The target is a STAS domain-containing protein from Paenibacillaceae.

Target sequence: MSQHPYTIEVDQVIKTVHMAVNGVFSQEEYDSFVKDYIAKTSSIQASNFTLRVDCTQMALLGPGEVEKLKGSFARYKETGFAKIIFVISLQQTIIKMQLGRVAREAGLNNVDIVVQ

Starting nanobody (VHH), numbered sequentially along the chain: AVQLQASGGGFVQPGGSLRLSCAASGFTSDDFLMGWFRQAPGKEREFVSYIYWGDGTTYYEDSVKGRFTISRDNSKNTVYLQMNSLRAEDTATYYCAAALVGRRGPNNGLYWGQGTQVTVSS

All structures and effects on binding here are predictions rather than measurements, and they may be mistaken.

What does Y52->R, in the binder's CDR2, do to the starting design, our first reference? It is expected to hurt badly. Y52 lies against target L61, G62 and P63 and forms hydrogen bonds with the L61 backbone and with target Q98. The arginine mutant cannot be placed on the target with confidence, so its contacts are unknown. A flexible, charged chain is probably a poor substitute for a flat ring that both packs and bonds.

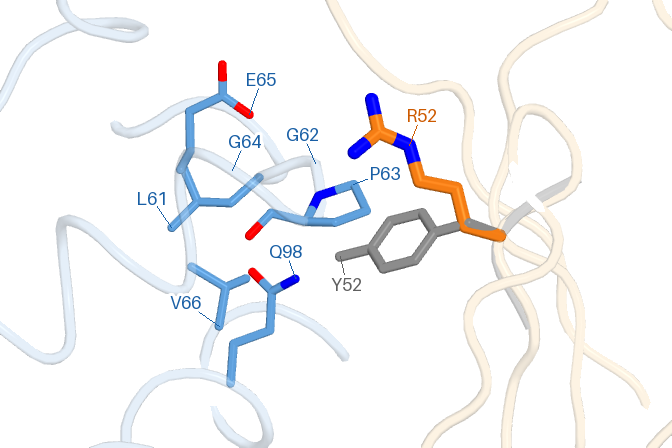
Y52->R is laid onto the reference pose, with the old side chain in gray, the new one in orange, and target residues including L61, G62, P63 and Q98 in blue. Here and below, any dashes link polar atoms that lie close in one sampled model; a bond that most other predictions lack is treated as absent in the text.

How does Y52->V fare at the same position? This mutant comes out far behind in the prediction, and it too lacks a reliable pose. Valine is hydrophobic, but it has neither tyrosine's reach nor its hydroxyl, which suggests that a nonpolar side chain alone is not enough here.

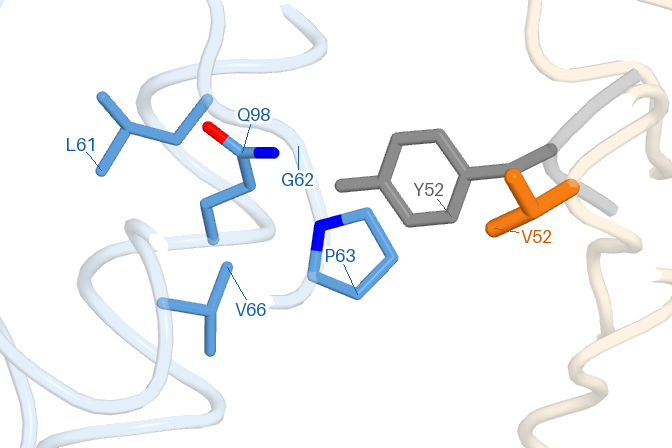
Y52->V is shown with target L61, G62, P63, V66 and Q98.

What happens with N108->R in CDR3? The substitution is expected to hurt. Binder N108 hydrogen-bonds to the backbone of target M58 and rests against L60, whereas arginine finds no lasting contact with the target. The short amide seems to suit a backbone partner at close range better than a long, charged side chain does.

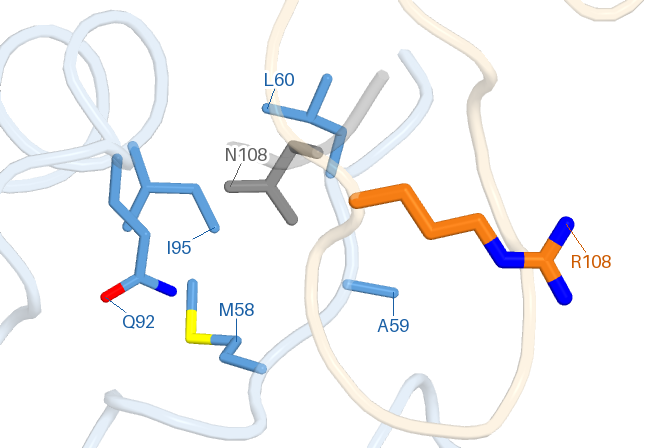
N108->R appears beside target M58, A59, L60, Q92 and I95.

Where does R104->Y, also in the binder's CDR3, leave the design? It comes out behind in the prediction. Tyrosine preserves the arginine's packing against target G23 and A59 but gives up the hydrogen bond to target Q3. That polar contact is therefore a likely part of what arginine contributes.

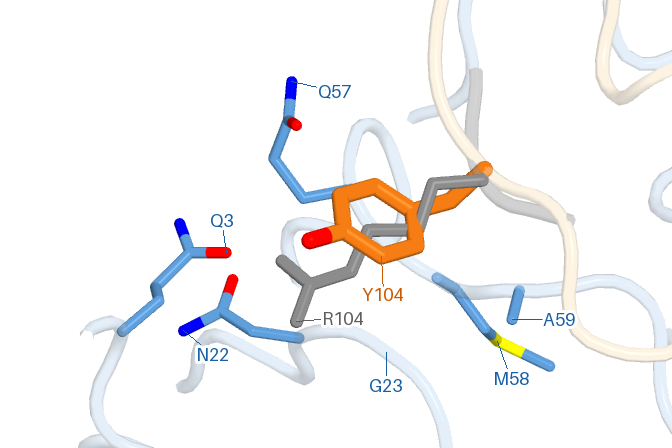
Binder R104->Y is drawn near target Q3, G23 and A59.

What is the effect of L100->E in CDR3? It is expected to help, and this mutant becomes the reference. Leucine and glutamate both only graze target L60, so direct contacts do not explain the gain. One possibility is that a polar residue here favors a useful shape of the loop.

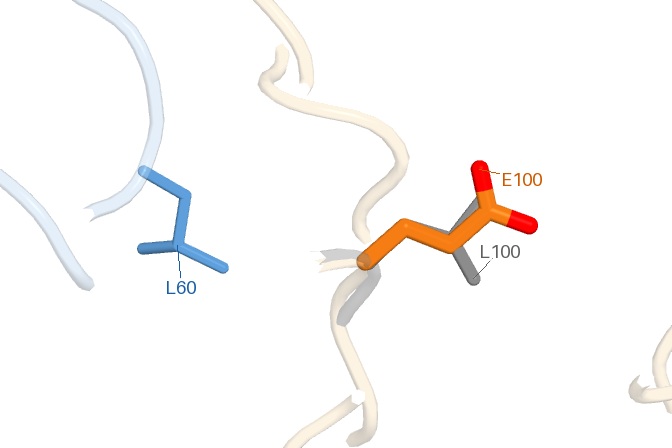
L100->E is shown next to target L60.

With E100 carried forward, how does Y50->V in CDR2 compare? It comes out about level in the prediction, and the reference keeps its tyrosine. Binder Y50 packs against target M97 and hydrogen-bonds to Q98, while valine just brushes M97. Elsewhere, binder E44 gains a salt bridge to target K96. Either that bridge offsets the loss, or the tyrosine's contacts add little to begin with.

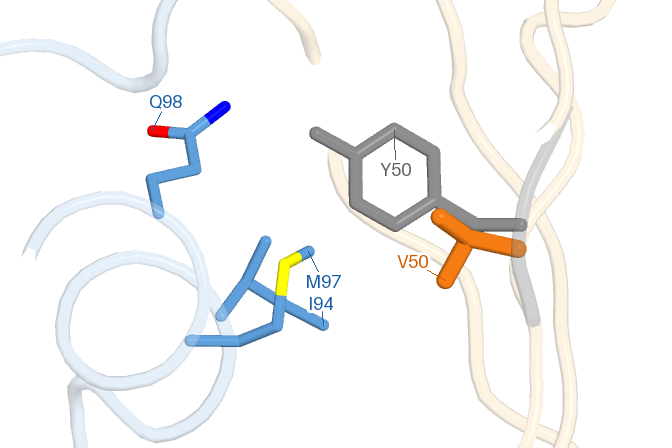
Y50->V is pictured with target I94, M97 and Q98.

What follows from P106->Q in CDR3? The mutant falls behind the reference in the prediction. The proline's backbone hydrogen bond to target S89 gives way to a main-chain bond with target Q92. Binder R104 picks up packing against target A59, but two hydrogen bonds of the current reference disappear: binder G105 to target M58, and binder N108 to target Q92. Proline restricts its own backbone and may thereby hold its neighbors in position.

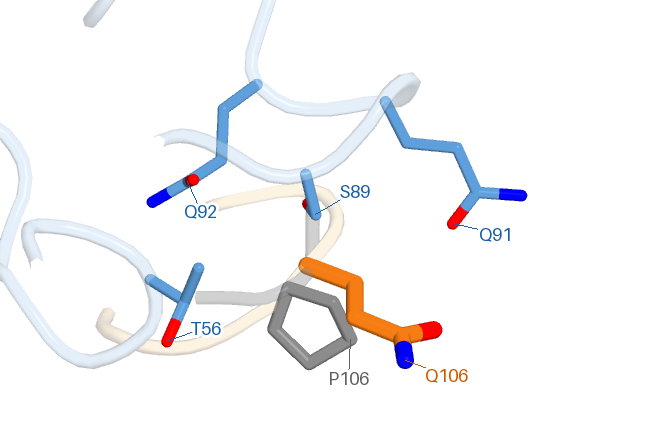
P106->Q is shown among target T56, S89, Q91 and Q92.

How does the next residue along respond to N107->G? This change is expected to hurt. The asparagine's packing against target Q91 is replaced by a hydrogen bond between the two backbones. Binder R104 again gains contact with target A59, and binder G105 again loses its bond to target M58. Glycine's freedom may let the loop settle differently, with a new bond in one place costing an old one nearby.

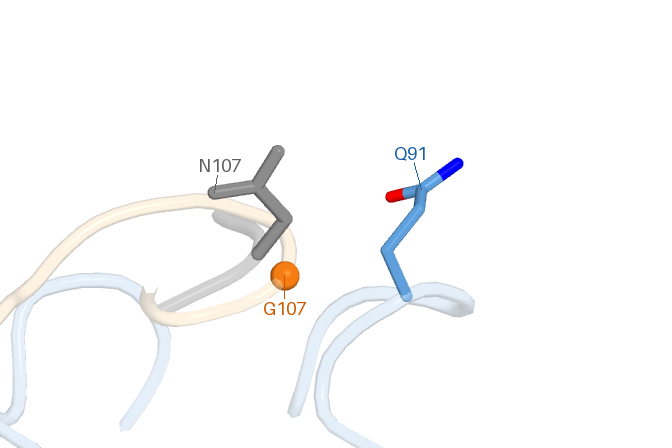
N107->G is drawn beside target Q91.

What does binder R104->Y do now that E100 is present? It comes out far behind in the prediction. Arginine bonds to target Q3 and touches G23; tyrosine lies against G23, Q57 and A59 without the Q3 bond. Further along the loop, binder G105 loses its bond to target M58, and binder N107 and N108 lose their packing against target Q91 and L60, respectively. Extra local packing apparently cannot repay these losses, and the cost of a substitution seems to depend on the surrounding sequence.

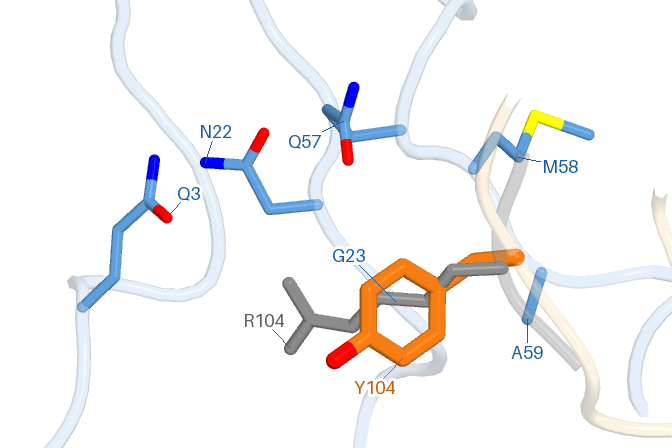
R104->Y in the E100 binder appears with target Q3, G23, Q57 and A59.

What comes of G105->R in CDR3? It is expected to hurt a great deal. Glycine pairs its backbone with that of target M58, while arginine makes only glancing contact with target Q3. Binder V101 and P106 gain packing against target L60 and Q57, respectively. However, binder R103 loses its backbone bond to target L60, binder R104 its bond to Q3, and binder N107 its contact with Q91. The loop appears to rearrange to accommodate the large side chain.

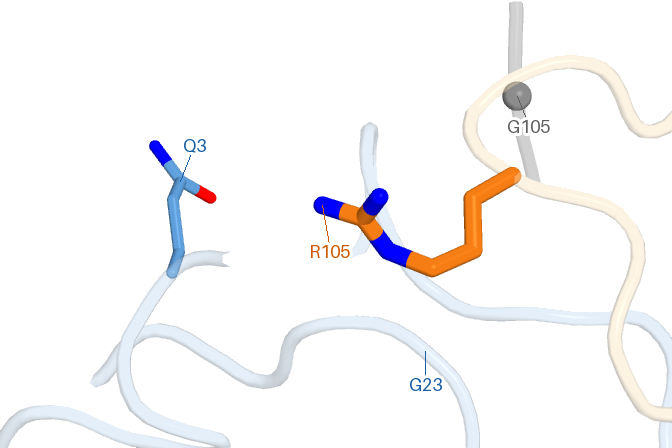
G105->R is shown near target Q3 and G23, with the reference binder laid onto the mutant's pose.

And what about G105->A, which adds just a methyl group? Alanine comes out behind in the prediction. It makes faint contact with target T56 and M58 and lacks glycine's backbone bond to M58. Binder N108 also loses its bond to target Q92, although binder R104 gains packing against target A59. The position may need a backbone conformation, or a closeness of approach, that even a methyl group disfavors.

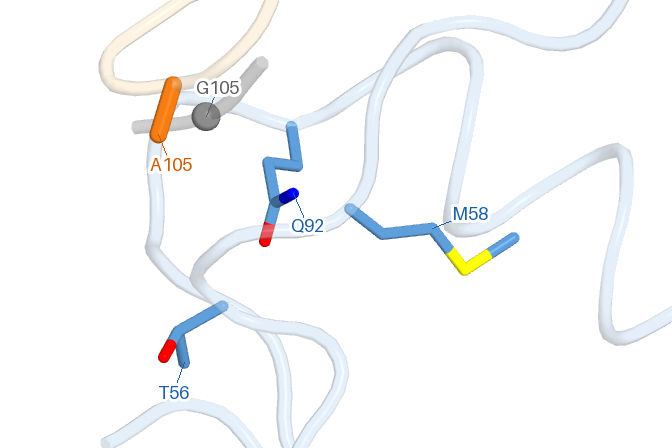
G105->A is pictured beside target T56, M58 and Q92.

How does the binder take N108->D, which swaps an amide for a carboxylate? The swap is expected to hurt. In the reference, asparagine bonds to the target's M58 backbone and to Q92 while touching L60. Aspartate instead sits against Q92 and bonds to the backbone of target I94. Binder G105 loses its bond to M58, and framework W112 its contact with target T93. Aspartate's side chain cannot donate a hydrogen bond as asparagine's does; taken with the arginine mutant, this suggests a need for a short, neutral donor.

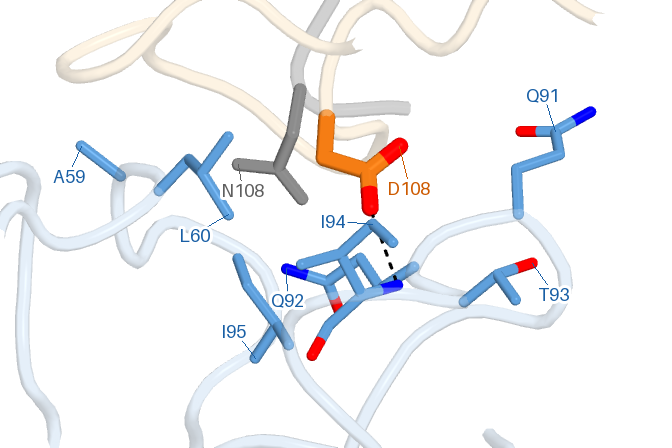
N108->D is drawn with target residues including L60, Q92, T93 and I94.

Back in CDR2, what difference does Y50->H make? The prediction is essentially unchanged, and the reference stays. Histidine only skims target M97 and lacks tyrosine's bond to Q98. The bonds from binder G105 to target M58 and from binder N108 to target Q92 also vanish, so the contacts do not account for the even result. Together with the valine mutant, it suggests that position 50 is fairly tolerant.

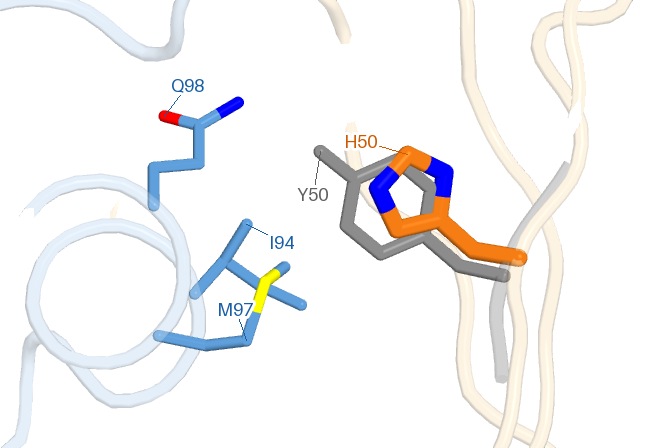
Y50->H appears alongside target I94, M97 and Q98.

Where does Y59->Q in CDR2 land? It comes out ahead in the prediction and becomes the reference, which now carries both E100 and Q59. Tyrosine and glutamine each pack against target R101, so the contacts offer no clear reason. A smaller, flexible polar side chain may simply sit more comfortably beside that arginine.

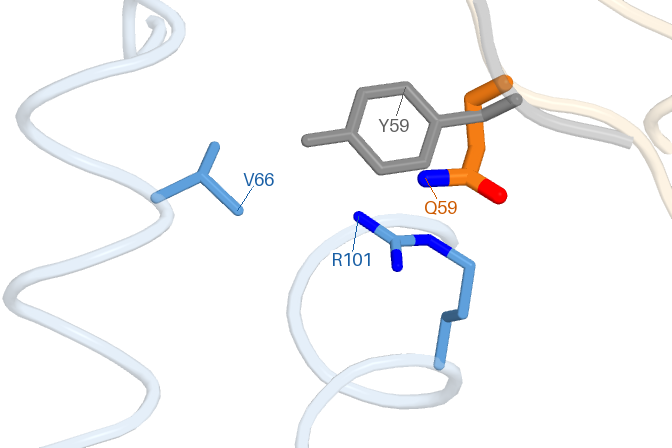
Y59->Q is shown with target V66 and R101.

How does G105->S in CDR3 compare with this new reference? Serine is expected to hurt. The backbone bond to target M58 dwindles to a light touch, and binder N108 loses its bond to target Q92. Arginine, alanine and serine differ widely in chemistry, yet all lose the M58 bond, so the likely problem is having a side chain here at all.

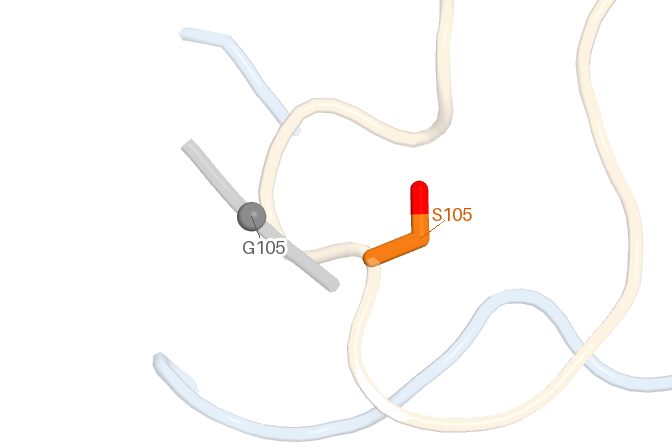
G105->S is shown with the reference binder laid onto the mutant's pose and no target residue close enough to draw.

What results from L110->Y in CDR3? The mutant ends up far behind in the prediction. Leucine rests against target I94, and tyrosine touches both I94 and Q92. Binder R104 and P106 gain packing against target A59 and S89, respectively. But binder G105 and N108 both lose their bonds to the target's M58 backbone, and N108 also leaves target L60. The larger ring plausibly pushes the loop out of register.

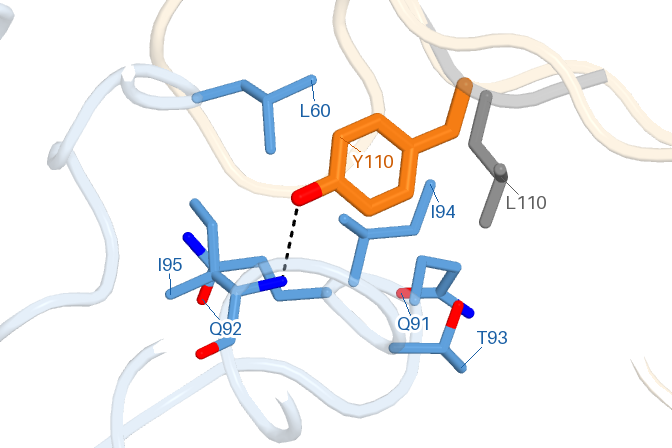
L110->Y is drawn among target L60, Q91, Q92, T93, I94 and I95.

What does Y52->T do in CDR2? It is expected to hurt severely. Threonine retains only the packing against target P63, dropping tyrosine's contacts with L61, G62 and Q98. Binder Y50 also loses its bond to target Q98, and binder Q59 its contact with target R101, though binder P106 gains a backbone bond to target S89. A hydroxyl on so short a side chain probably cannot reach tyrosine's partners.

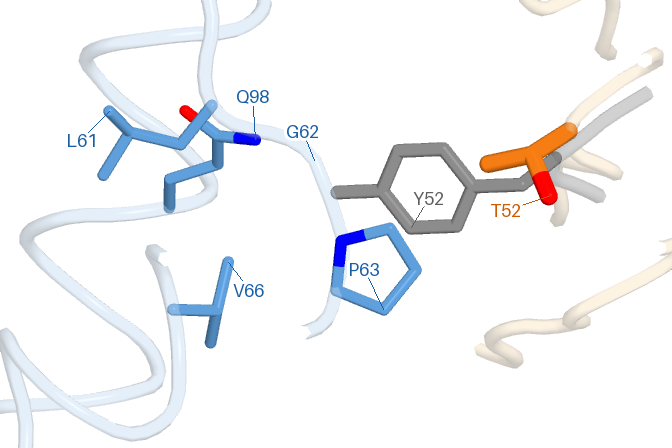
Y52->T appears with target L61, G62, P63, V66 and Q98.

The best design overall carries L100->E and Y59->Q. It comes out far ahead of the starting nanobody in the prediction, and its interface is modelled with moderate confidence.

Final sequence: AVQLQASGGGFVQPGGSLRLSCAASGFTSDDFLMGWFRQAPGKEREFVSYIYWGDGTTQYEDSVKGRFTISRDNSKNTVYLQMNSLRAEDTATYYCAAAEVGRRGPNNGLYWGQGTQVTVSS

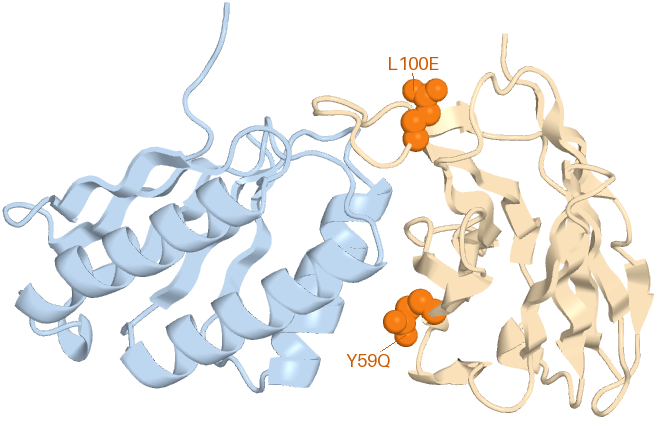
The whole final complex is shown with the target in pale blue, the binder in pale orange, and the side chains from L100->E and Y59->Q as orange spheres.

Against this target, the predictions favor a CDR3 that pairs with the backbone of the target loop from M58 to L60. Binder G102 and R103 make main-chain hydrogen bonds with L60, and G105 makes one with M58. The preferred binder residues around them are arginine at 104 to reach target Q3, proline at 106, asparagine at 107 against target Q91, and asparagine at 108 to bridge target M58 and Q92. Position 105 does best as glycine.

In CDR2, the predictions strongly favor tyrosine at 52, which spans target L61 to P63 and Q98. The helical stretch at target T93, I94 and M97 is covered by hydrophobic binder residues L33, F37, F47, L110 and W112. Of these only L110 is tested, and leucine is much preferred to tyrosine. The predicted gains come from polar residues at positions with modest contact: glutamate at binder 100 and glutamine at binder 59. Position 50 accepts tyrosine, valine or histidine about equally.

The predictions argue against replacing the ring at binder 52, adding a side chain at 105, putting a charge at 108, or placing tyrosine at 104 or 110. Several such mutants gain contacts in one spot while losing them along CDR3, so judge a substitution by what happens to the whole loop.